Side-chain swaps in a nanobody against Dabb

The target is the stress responsive alpha-beta barrel domain protein Dabb, from Enterobacterales.

Target sequence: MIRHILLITFTAQASAAEIEQVKTAFLQMSENIEGVQAVEWGYNDSPEGKNAGFTHCVMMTFRDEQARQRYLPHPKHDELKAIFRPVLSDIIVLDYPVLSDNSRVQG

Starting nanobody, numbered sequentially along the chain: QLQLVESGGGLVQAGGSMRLSCAASGSISSNYTGWHRQAPGKQRELVAAIGGGTTYSDDSVKGRFTISRDNTKNTVYLQMNSLKVEDTAVYYCARTVINGKYTTYWGQGTQVTVSS

The predicted pose of the binder on its target:
Amino acid sequence: MIRHILLITFTAQASAAEIEQVKTAFLQMSENIEGVQAVEWGYNDSPEGKNAGFTHCVMMTFRDEQARQRYLPHPKHDELKAIFRPVLSDIIVLDYPVLSDNSRVQG
Amino acid sequence: QLQLVESGGGLVQAGGSMRLSCAASGSISSNYTGWHRQAPGKQRELVAAIGGGTTYSDDSVKGRFTISRDNTKNTVYLQMNSLKVEDTAVYYCARTVINGKYTTYWGQGTQVTVSS
Repeated sequence: MIRHILLITFTAQASAAEIEQVKTAFLQMSENIEGVQAVEWGYNDSPEGKNAGFTHCVMMTFRDEQARQRYLPHPKHDELKAIFRPVLSDIIVLDYPVLSDNSRVQG
Repeated sequence: QLQLVESGGGLVQAGGSMRLSCAASGSISSNYTGWHRQAPGKQRELVAAIGGGTTYSDDSVKGRFTISRDNTKNTVYLQMNSLKVEDTAVYYCARTVINGKYTTYWGQGTQVTVSS
């Protein structure tokens, strides 16, 4: 499994309706693209104030590397970018493979 | 039924300019329009997009390509300046409508060829 994590800041001009449309487009990726196992959308409500200006998070899980390779060039991902990119102000993207050696639970 | 027709492509020398047009035959009150390109043997990629009044241009074309919209003509334009040989591709417009559902309409494409 591979985690694909986006921390997002929207432009000041982005409307609530536009942000909701971005959410809808992201959440459909698990239905539209084989190997996208999960998509989560969240508003950053951390009480500590350590958000660095990022207000939203998208977390995807890919089944494997082949699924990630299918996702990146996929026509549905390109369509998503056309909805997302005009209202995007800033983004951090973090990917990592889910490995048992990277958890103290499995040692 | 929304139909999209691209026009304005052709042959241009490097450093030149060209404007692509994407005319739509339907009425859409709210939409997202993107220009995508596909070079031979390459994957299709988004190069520019326009939503509710803000625009995006990919880093590879930033400062050179500008997307704009004329709602009275139901047409979206891509102004391409300082063209490079690597900009050679078939250019497609796509319009996405979100109304509880996510539906994208594609044009047939227009060839842009940049010669050195």

Every structure and outcome here is a computed prediction, with no binding measurements behind it.

We begin with Ile98Gln, in the nanobody's CDR3, and it ranks far lower than the starting design. Ile98 rests against the target's Gln21, Thr24 and Ile83, whereas the glutamine variant cannot be placed reliably on the target. A reasonable inference is that this patch between helices prefers a hydrophobic side chain to an amide. The starting design remains our baseline, the best design so far.

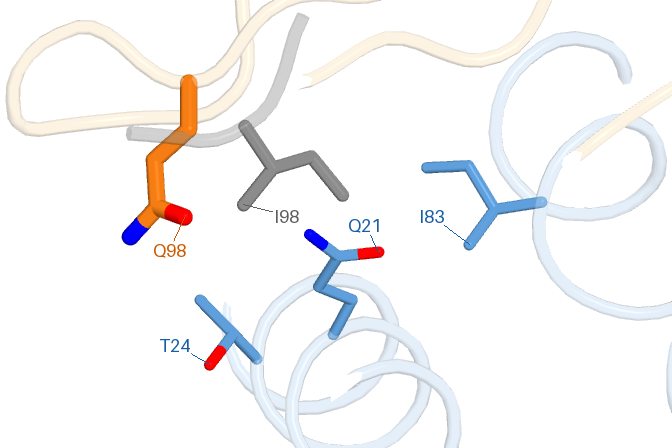
Ile98Gln beside Gln21, Thr24 and Ile83, with the old side chain gray, the new one orange and the target's residues blue. Only one of the repeated predictions is pictured each time, with dashes for its possible hydrogen bonds; the text goes by what most predictions agree on, which may be fewer bonds.

The next step is Thr96Tyr, also in CDR3, which is expected to help. Threonine reaches only the target's Ile83, while tyrosine lies across Glu79, Ala82 and Ile83. Covering more of that helix probably outweighs the losses elsewhere, including hydrogen bonds from the binder's Tyr32 and Tyr102. Tyr96 goes into the baseline.

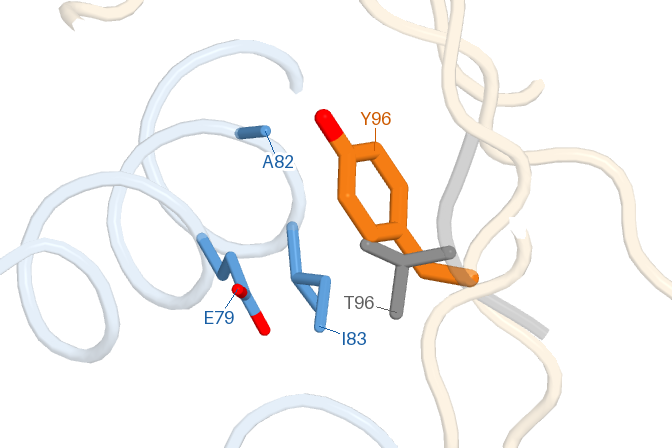
Thr96Tyr with target residues Glu79, Ala82 and Ile83.

Ile98Gln+Thr104Lys is a far poorer predicted binder. It replaces the same isoleucine, along with a CDR3 threonine that hydrogen bonds to the target's Glu79. You might imagine lysine pairing with that glutamate, but no dependable complex emerges in which to check. Since Ile98Gln is damaging alone, we learn little about the lysine, and we keep neither.

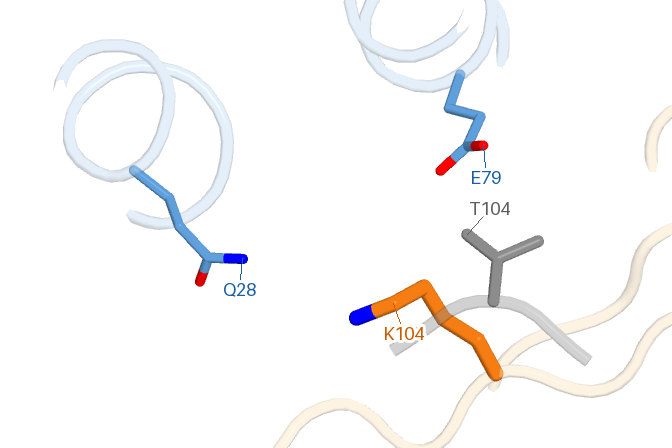
Thr104Lys, laid onto the earlier design's pose, near target residues Gln28 and Glu79.

Now take Tyr32Val+Thr54Asn, in CDR1 and CDR2, which ranks higher. Valine keeps the tyrosine's contact with the target's Ile83 and gives up Gln21. Asparagine preserves the threonine's hydrogen bond to the backbone of the target's Pro86 and also settles against that proline. The closer fit may contribute, but the two swaps cannot be separated. Both are carried forward.

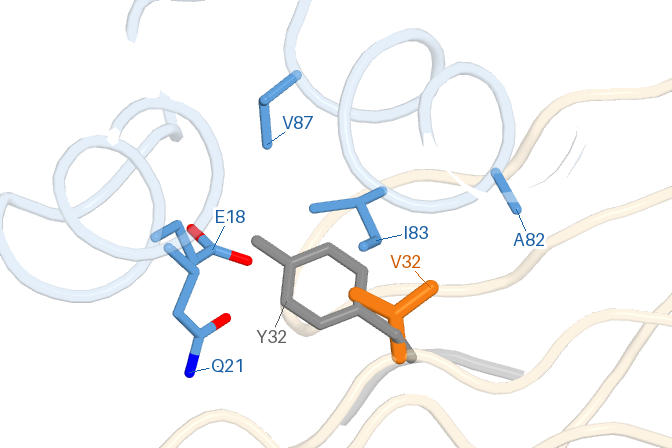
Tyr32Val among target residues Glu18, Gln21, Ala82, Ile83 and Val87.

Tyr56Leu+Lys101Gln is expected to be a weaker binder. In CDR2, Tyr56 spans the target's Arg85 and Pro86, and leucine reaches only the arginine. In CDR3, Lys101 leans on the target's Gln28, which glutamine merely grazes. The binder's Ile98 also loses touch with the target's Ile83. Both sites seem to cover less surface, and the baseline stands.

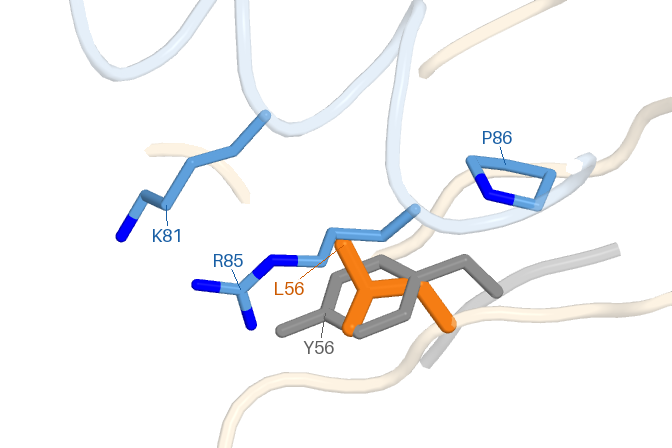
Tyr56Leu with the target's Lys81, Arg85 and Pro86.

With Val32Thr+Tyr96Phe, the design ranks about the same. Phenylalanine covers the target's Glu79, Ala82 and Ile83 just as tyrosine does, which suggests that the ring matters more than its hydroxyl. Threonine loosens the valine's contact with Ile83, while the binder's His36 gains a hydrogen bond to the target's Asp78. Gains and losses may cancel, and we leave the baseline alone.

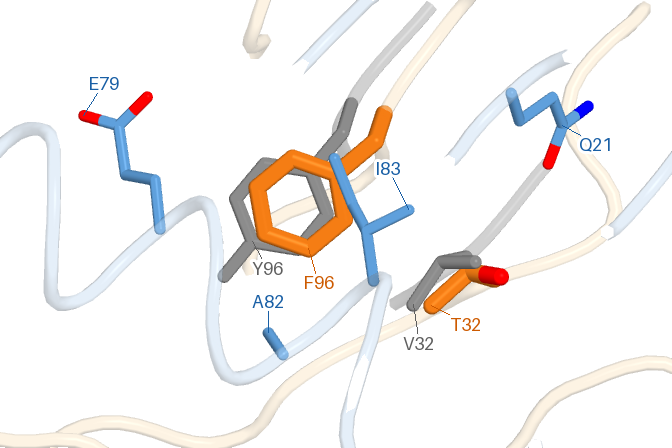
Val32Thr+Tyr96Phe with target residues Gln21, Glu79, Ala82 and Ile83.

Next comes Asn54Phe+Lys101Thr, which is expected to hurt. Phenylalanine touches the target's Thr11 and Pro86, but its ring cannot make the asparagine's hydrogen bond to the proline backbone. Threonine, shorter than lysine, hardly reaches the target's Gln28. Either loss could be responsible, and both swaps are dropped.

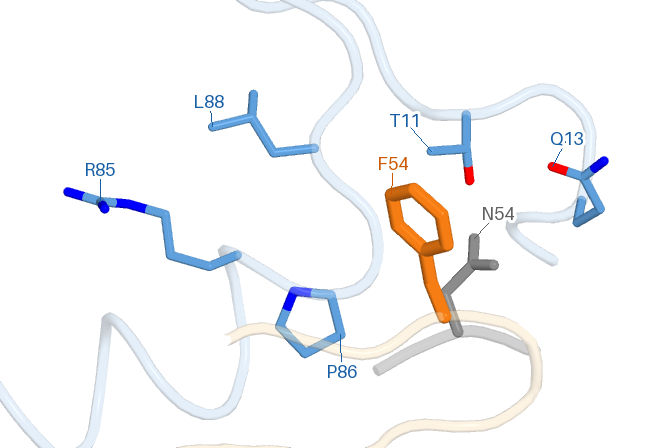
Asn54Phe near the target's Thr11, Gln13, Arg85, Pro86 and Leu88.

Tyr96Val+Ile98Asn ranks lower. Valine retains only Ile83 from the stretch of target helix that tyrosine covers. Asparagine finds no lasting partner, where isoleucine meets the target's Gln21, Thr24 and Ile83. This fits the earlier single swaps, which point to a ring at binder position 96 and a hydrophobic side chain at 98. The baseline is unchanged.

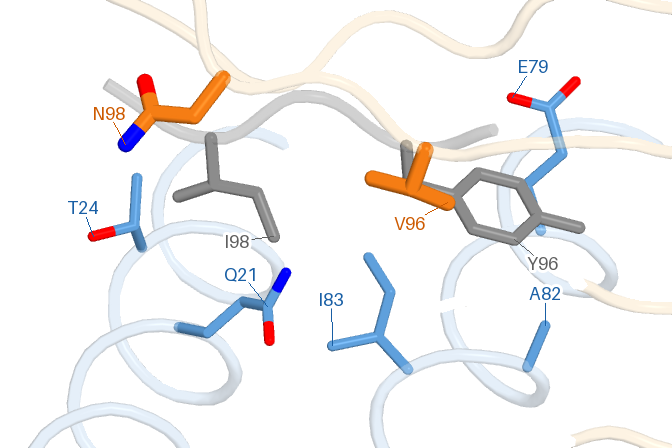
Tyr96Val+Ile98Asn with target residues Gln21, Thr24, Glu79, Ala82 and Ile83.

In CDR2, Ala49Tyr+Asn54Asp is expected to be a much weaker binder. In the baseline, the small Ala49 sits against the target's Ala82, and Asn54 donates a hydrogen bond to the backbone of the target's Pro86. The variant has no trustworthy bound structure, so we can only infer that tyrosine may be too bulky, or that aspartate suits a backbone carbonyl poorly. We keep neither.

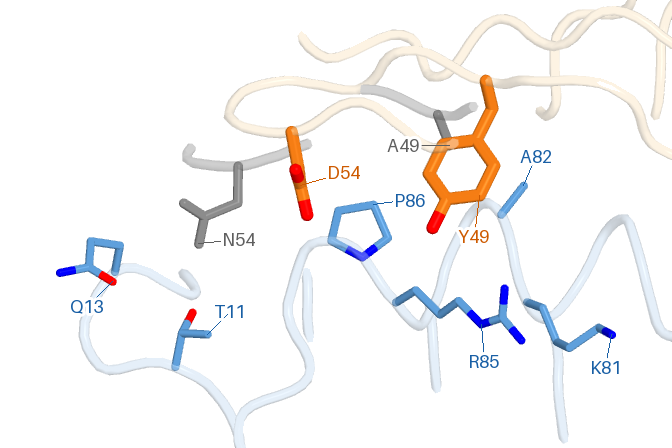
Ala49Tyr+Asn54Asp with the target's Thr11, Gln13, Lys81, Ala82, Arg85 and Pro86.

Back in CDR3, Tyr96Trp+Gly100Thr gives a poorer predicted binder. Tryptophan covers the same target residues as tyrosine and adds a hydrogen bond to Glu79, while threonine, like glycine, only brushes the target's Thr24. However, the binder's framework residues His36 and Leu46 no longer rest against the target's Asp78. The larger ring may displace them, or the loop may need glycine's flexibility. The baseline holds.

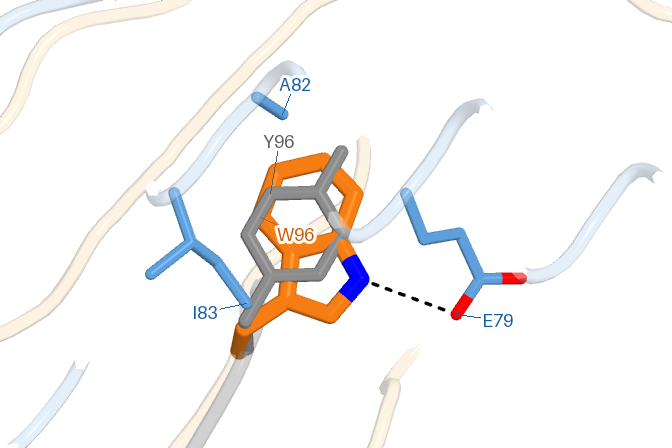
Tyr96Trp beside target residues Glu79, Ala82 and Ile83.

The pair Gly51Ser+Tyr102Leu is expected to make a stronger binder. Where glycine in CDR2 offers almost nothing, serine hydrogen bonds to the target's Glu18 and touches Pro86. Leucine in CDR3 keeps a backbone hydrogen bond to the target's Gln28 and contact with Ile83, but sheds the tyrosine's other contacts, including hydrogen bonds to Asn32 and Glu79. With so much lost, contacts alone do not explain the gain. Both swaps join the baseline.

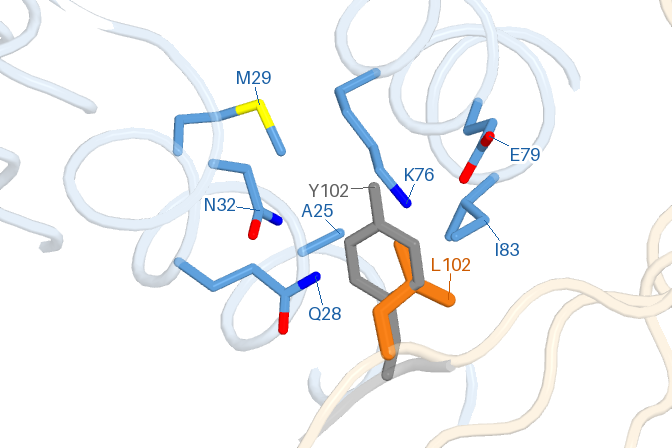
Tyr102Leu among the target's Ala25, Gln28, Met29, Asn32, Lys76, Glu79 and Ile83.

Asn54Ile+Thr55Ile ranks lower. In this baseline Asn54 simply rests on the target's Pro86, and isoleucine adds contact with Gln13. Next door, the threonine's faint touch on Pro86 disappears, leaving the binder's Ile55 without a steady partner. An exposed hydrophobic group could be the cost, though the contacts do not settle it. We set both aside.

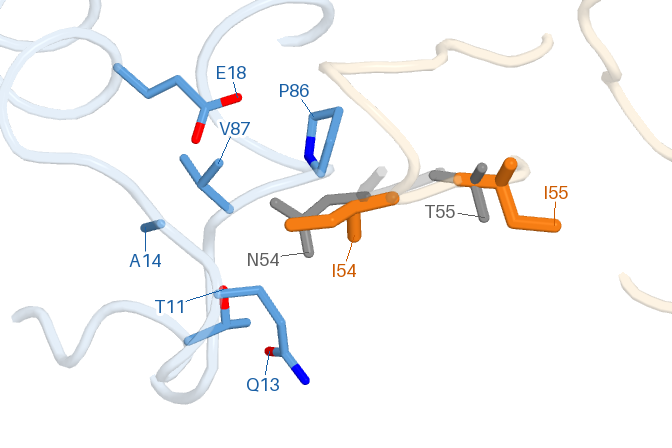
Asn54Ile+Thr55Ile near target residues Thr11, Gln13, Ala14, Glu18, Pro86 and Val87.

The single swap Tyr96Thr is expected to hurt. Threonine holds on to the target's Ile83 but loses Glu79 and Ala82, and contacts gained elsewhere apparently do not compensate. The preference for tyrosine over threonine thus appears in two different backgrounds, and Tyr96 stays.

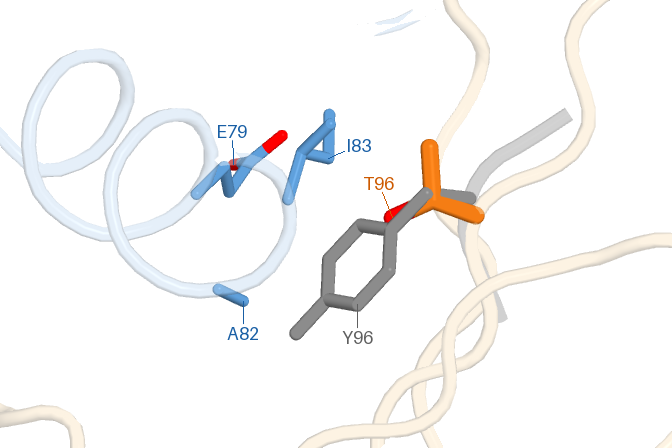
Tyr96Thr with the target's Glu79, Ala82 and Ile83.

Asn54Leu+Leu102Asn is a better predicted binder. Leu54 extends the contact from the target's Pro86 to Gln13 and Val87, a partly nonpolar surface that plausibly suits it. Asn102 gives up the target's Ile83 but lies against Ala25 and Gln28, hydrogen bonding to the Ala25 backbone and, through its own backbone, to Lys76. The binder's His36 and Tyr56 also gain hydrogen bonds to the target's Asp78 and Arg85, respectively. The credit belongs to the pair, and this becomes the baseline.

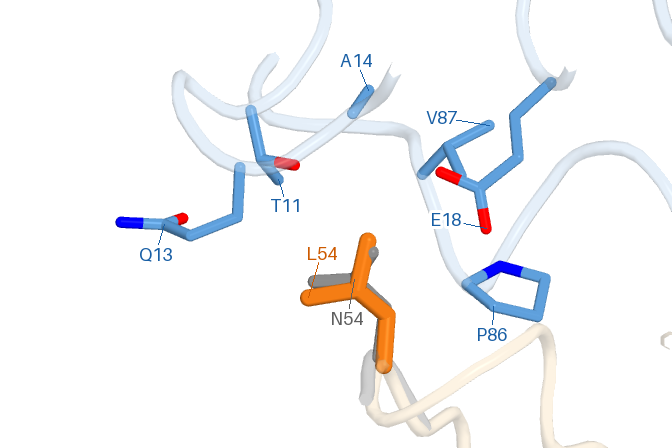
Asn54Leu with target residues Thr11, Gln13, Ala14, Glu18, Pro86 and Val87.

We turn to Tyr56Glu+Gly100Trp, which ranks far lower. Glutamate stays against the target's Arg85 and Pro86 but lacks the tyrosine's hydrogen bond, and it is the binder's Asp58 that forms a salt bridge with the arginine. Tryptophan loses the glycine's backbone hydrogen bond to the target's Gln28, and the binder's Ser51 lets go of Glu18. The new charge pair seems unable to repay these losses, so the baseline stays.

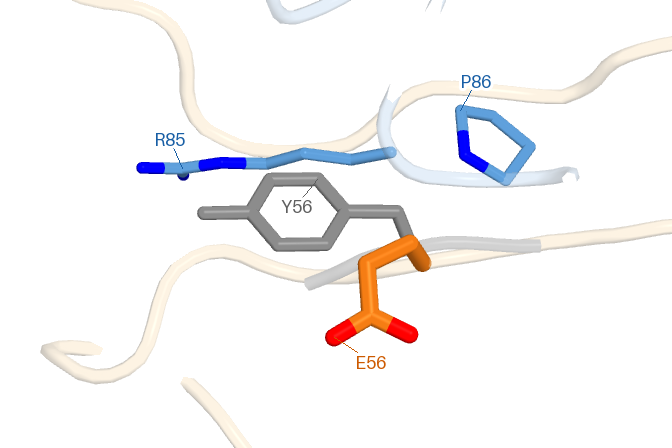
Tyr56Glu beside the target's Arg85 and Pro86.

Gly52Leu+Tyr96Phe is expected to hurt a great deal. Leucine presses against the target's Glu18, which glycine scarcely meets, and phenylalanine keeps the tyrosine's contacts. Elsewhere, the binder's Asn102 loses its hydrogen bond to the target's Ala25. Because Phe96 is tolerated in an earlier pair, suspicion falls on leucine crowding CDR2 beside a charged residue, but no variant isolates it. Neither swap is kept.

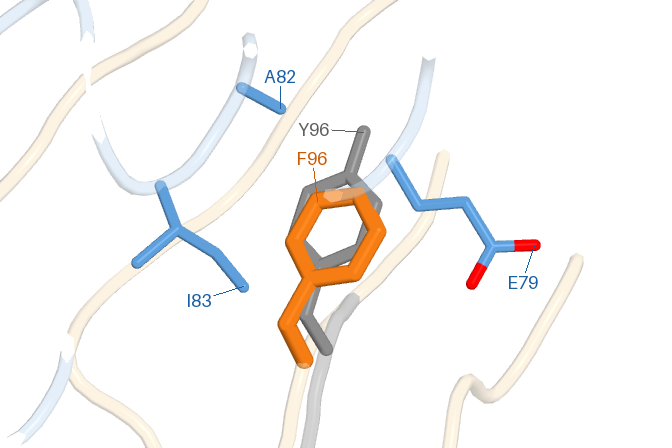
Tyr96Phe with target residues Glu79, Ala82 and Ile83.

On its own, Leu54Trp makes a poorer predicted binder. Tryptophan retains the leucine's contacts with the target's Gln13, Pro86 and Val87, adds Thr11, and hydrogen bonds to Glu18. Meanwhile the binder's Ser51 loses its bond to that same glutamate. The big ring may be competing with its neighbor for a partner, and Leu54 remains.

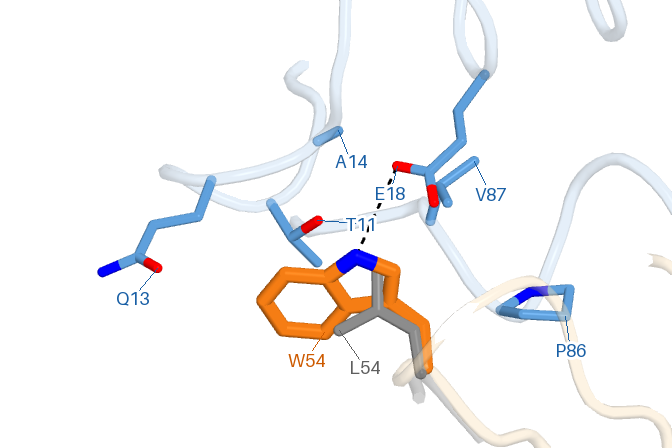
Leu54Trp among the target's Thr11, Gln13, Ala14, Glu18, Pro86 and Val87.

Leu54Tyr+Thr104Arg is expected to be a far weaker binder. Tyrosine trades the target's Val87 for Thr11 and a hydrogen bond to Gln13. Arginine replaces the threonine's hydrogen bond to the target's Glu79 with a salt bridge, but brings its positive charge close to Lys76. The binder's His36, Gln43 and Tyr56 all lose hydrogen bonds, so repulsion or added bulk may be shifting the interface. The baseline is retained.

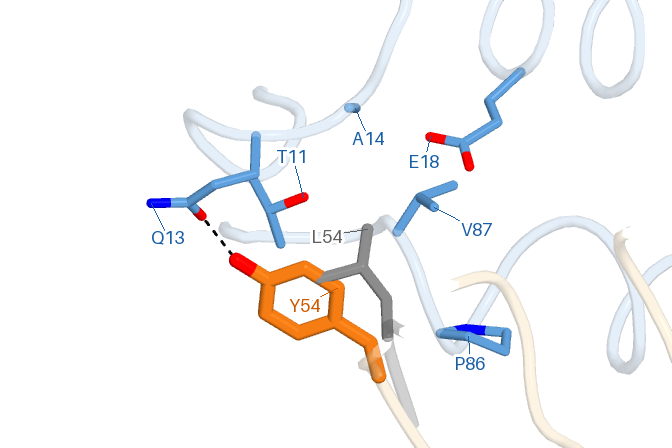
Leu54Tyr near target residues Thr11, Gln13, Ala14, Glu18, Pro86 and Val87.

The best design overall is therefore Tyr32Val+Gly51Ser+Thr54Leu+Thr96Tyr+Tyr102Asn. It ranks far higher than the start, and its interface is predicted with confidence.

Final nanobody: QLQLVESGGGLVQAGGSMRLSCAASGSISSNVTGWHRQAPGKQRELVAAISGGLTYSDDSVKGRFTISRDNTKNTVYLQMNSLKVEDTAVYYCARYVINGKNTTYWGQGTQVTVSS

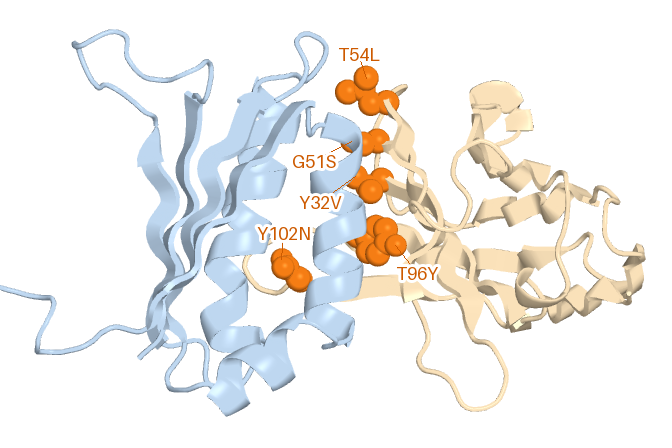
The whole final complex, with the target pale blue, the binder pale orange and the side chains that differ from the start as orange spheres.

So what does this target want from a binder? The predictions favor a CDR3 that covers the helical surface around the target's Ile83. That means an aromatic ring, preferably tyrosine, at binder position 96 and a hydrophobic isoleucine at 98. Both preferences rest on single swaps, as does the choice of leucine over tryptophan at binder position 54, against the target's Pro86 and Val87.

The remaining advice comes from paired swaps and is less certain. In the binder, the predictions favor compact side chains at 32 and 49, glycine at 52 and 100, and Tyr56 lying across the target's Arg85 and Pro86. They also favor small, neutral hydrogen bonding residues, with the binder's Ser51, Asn102 and Thr104 facing the target's Glu18, Ala25 backbone and Glu79, respectively.

They argue against amides at binder position 98, small side chains at 96, and bulk in place of that alanine or those glycines. Every variant that introduces a charge at 54, 56 or 104 ranks far lower, though always alongside another swap. On this surface, an extra contact or a nearby opposite charge is no guarantee of a better predicted binder.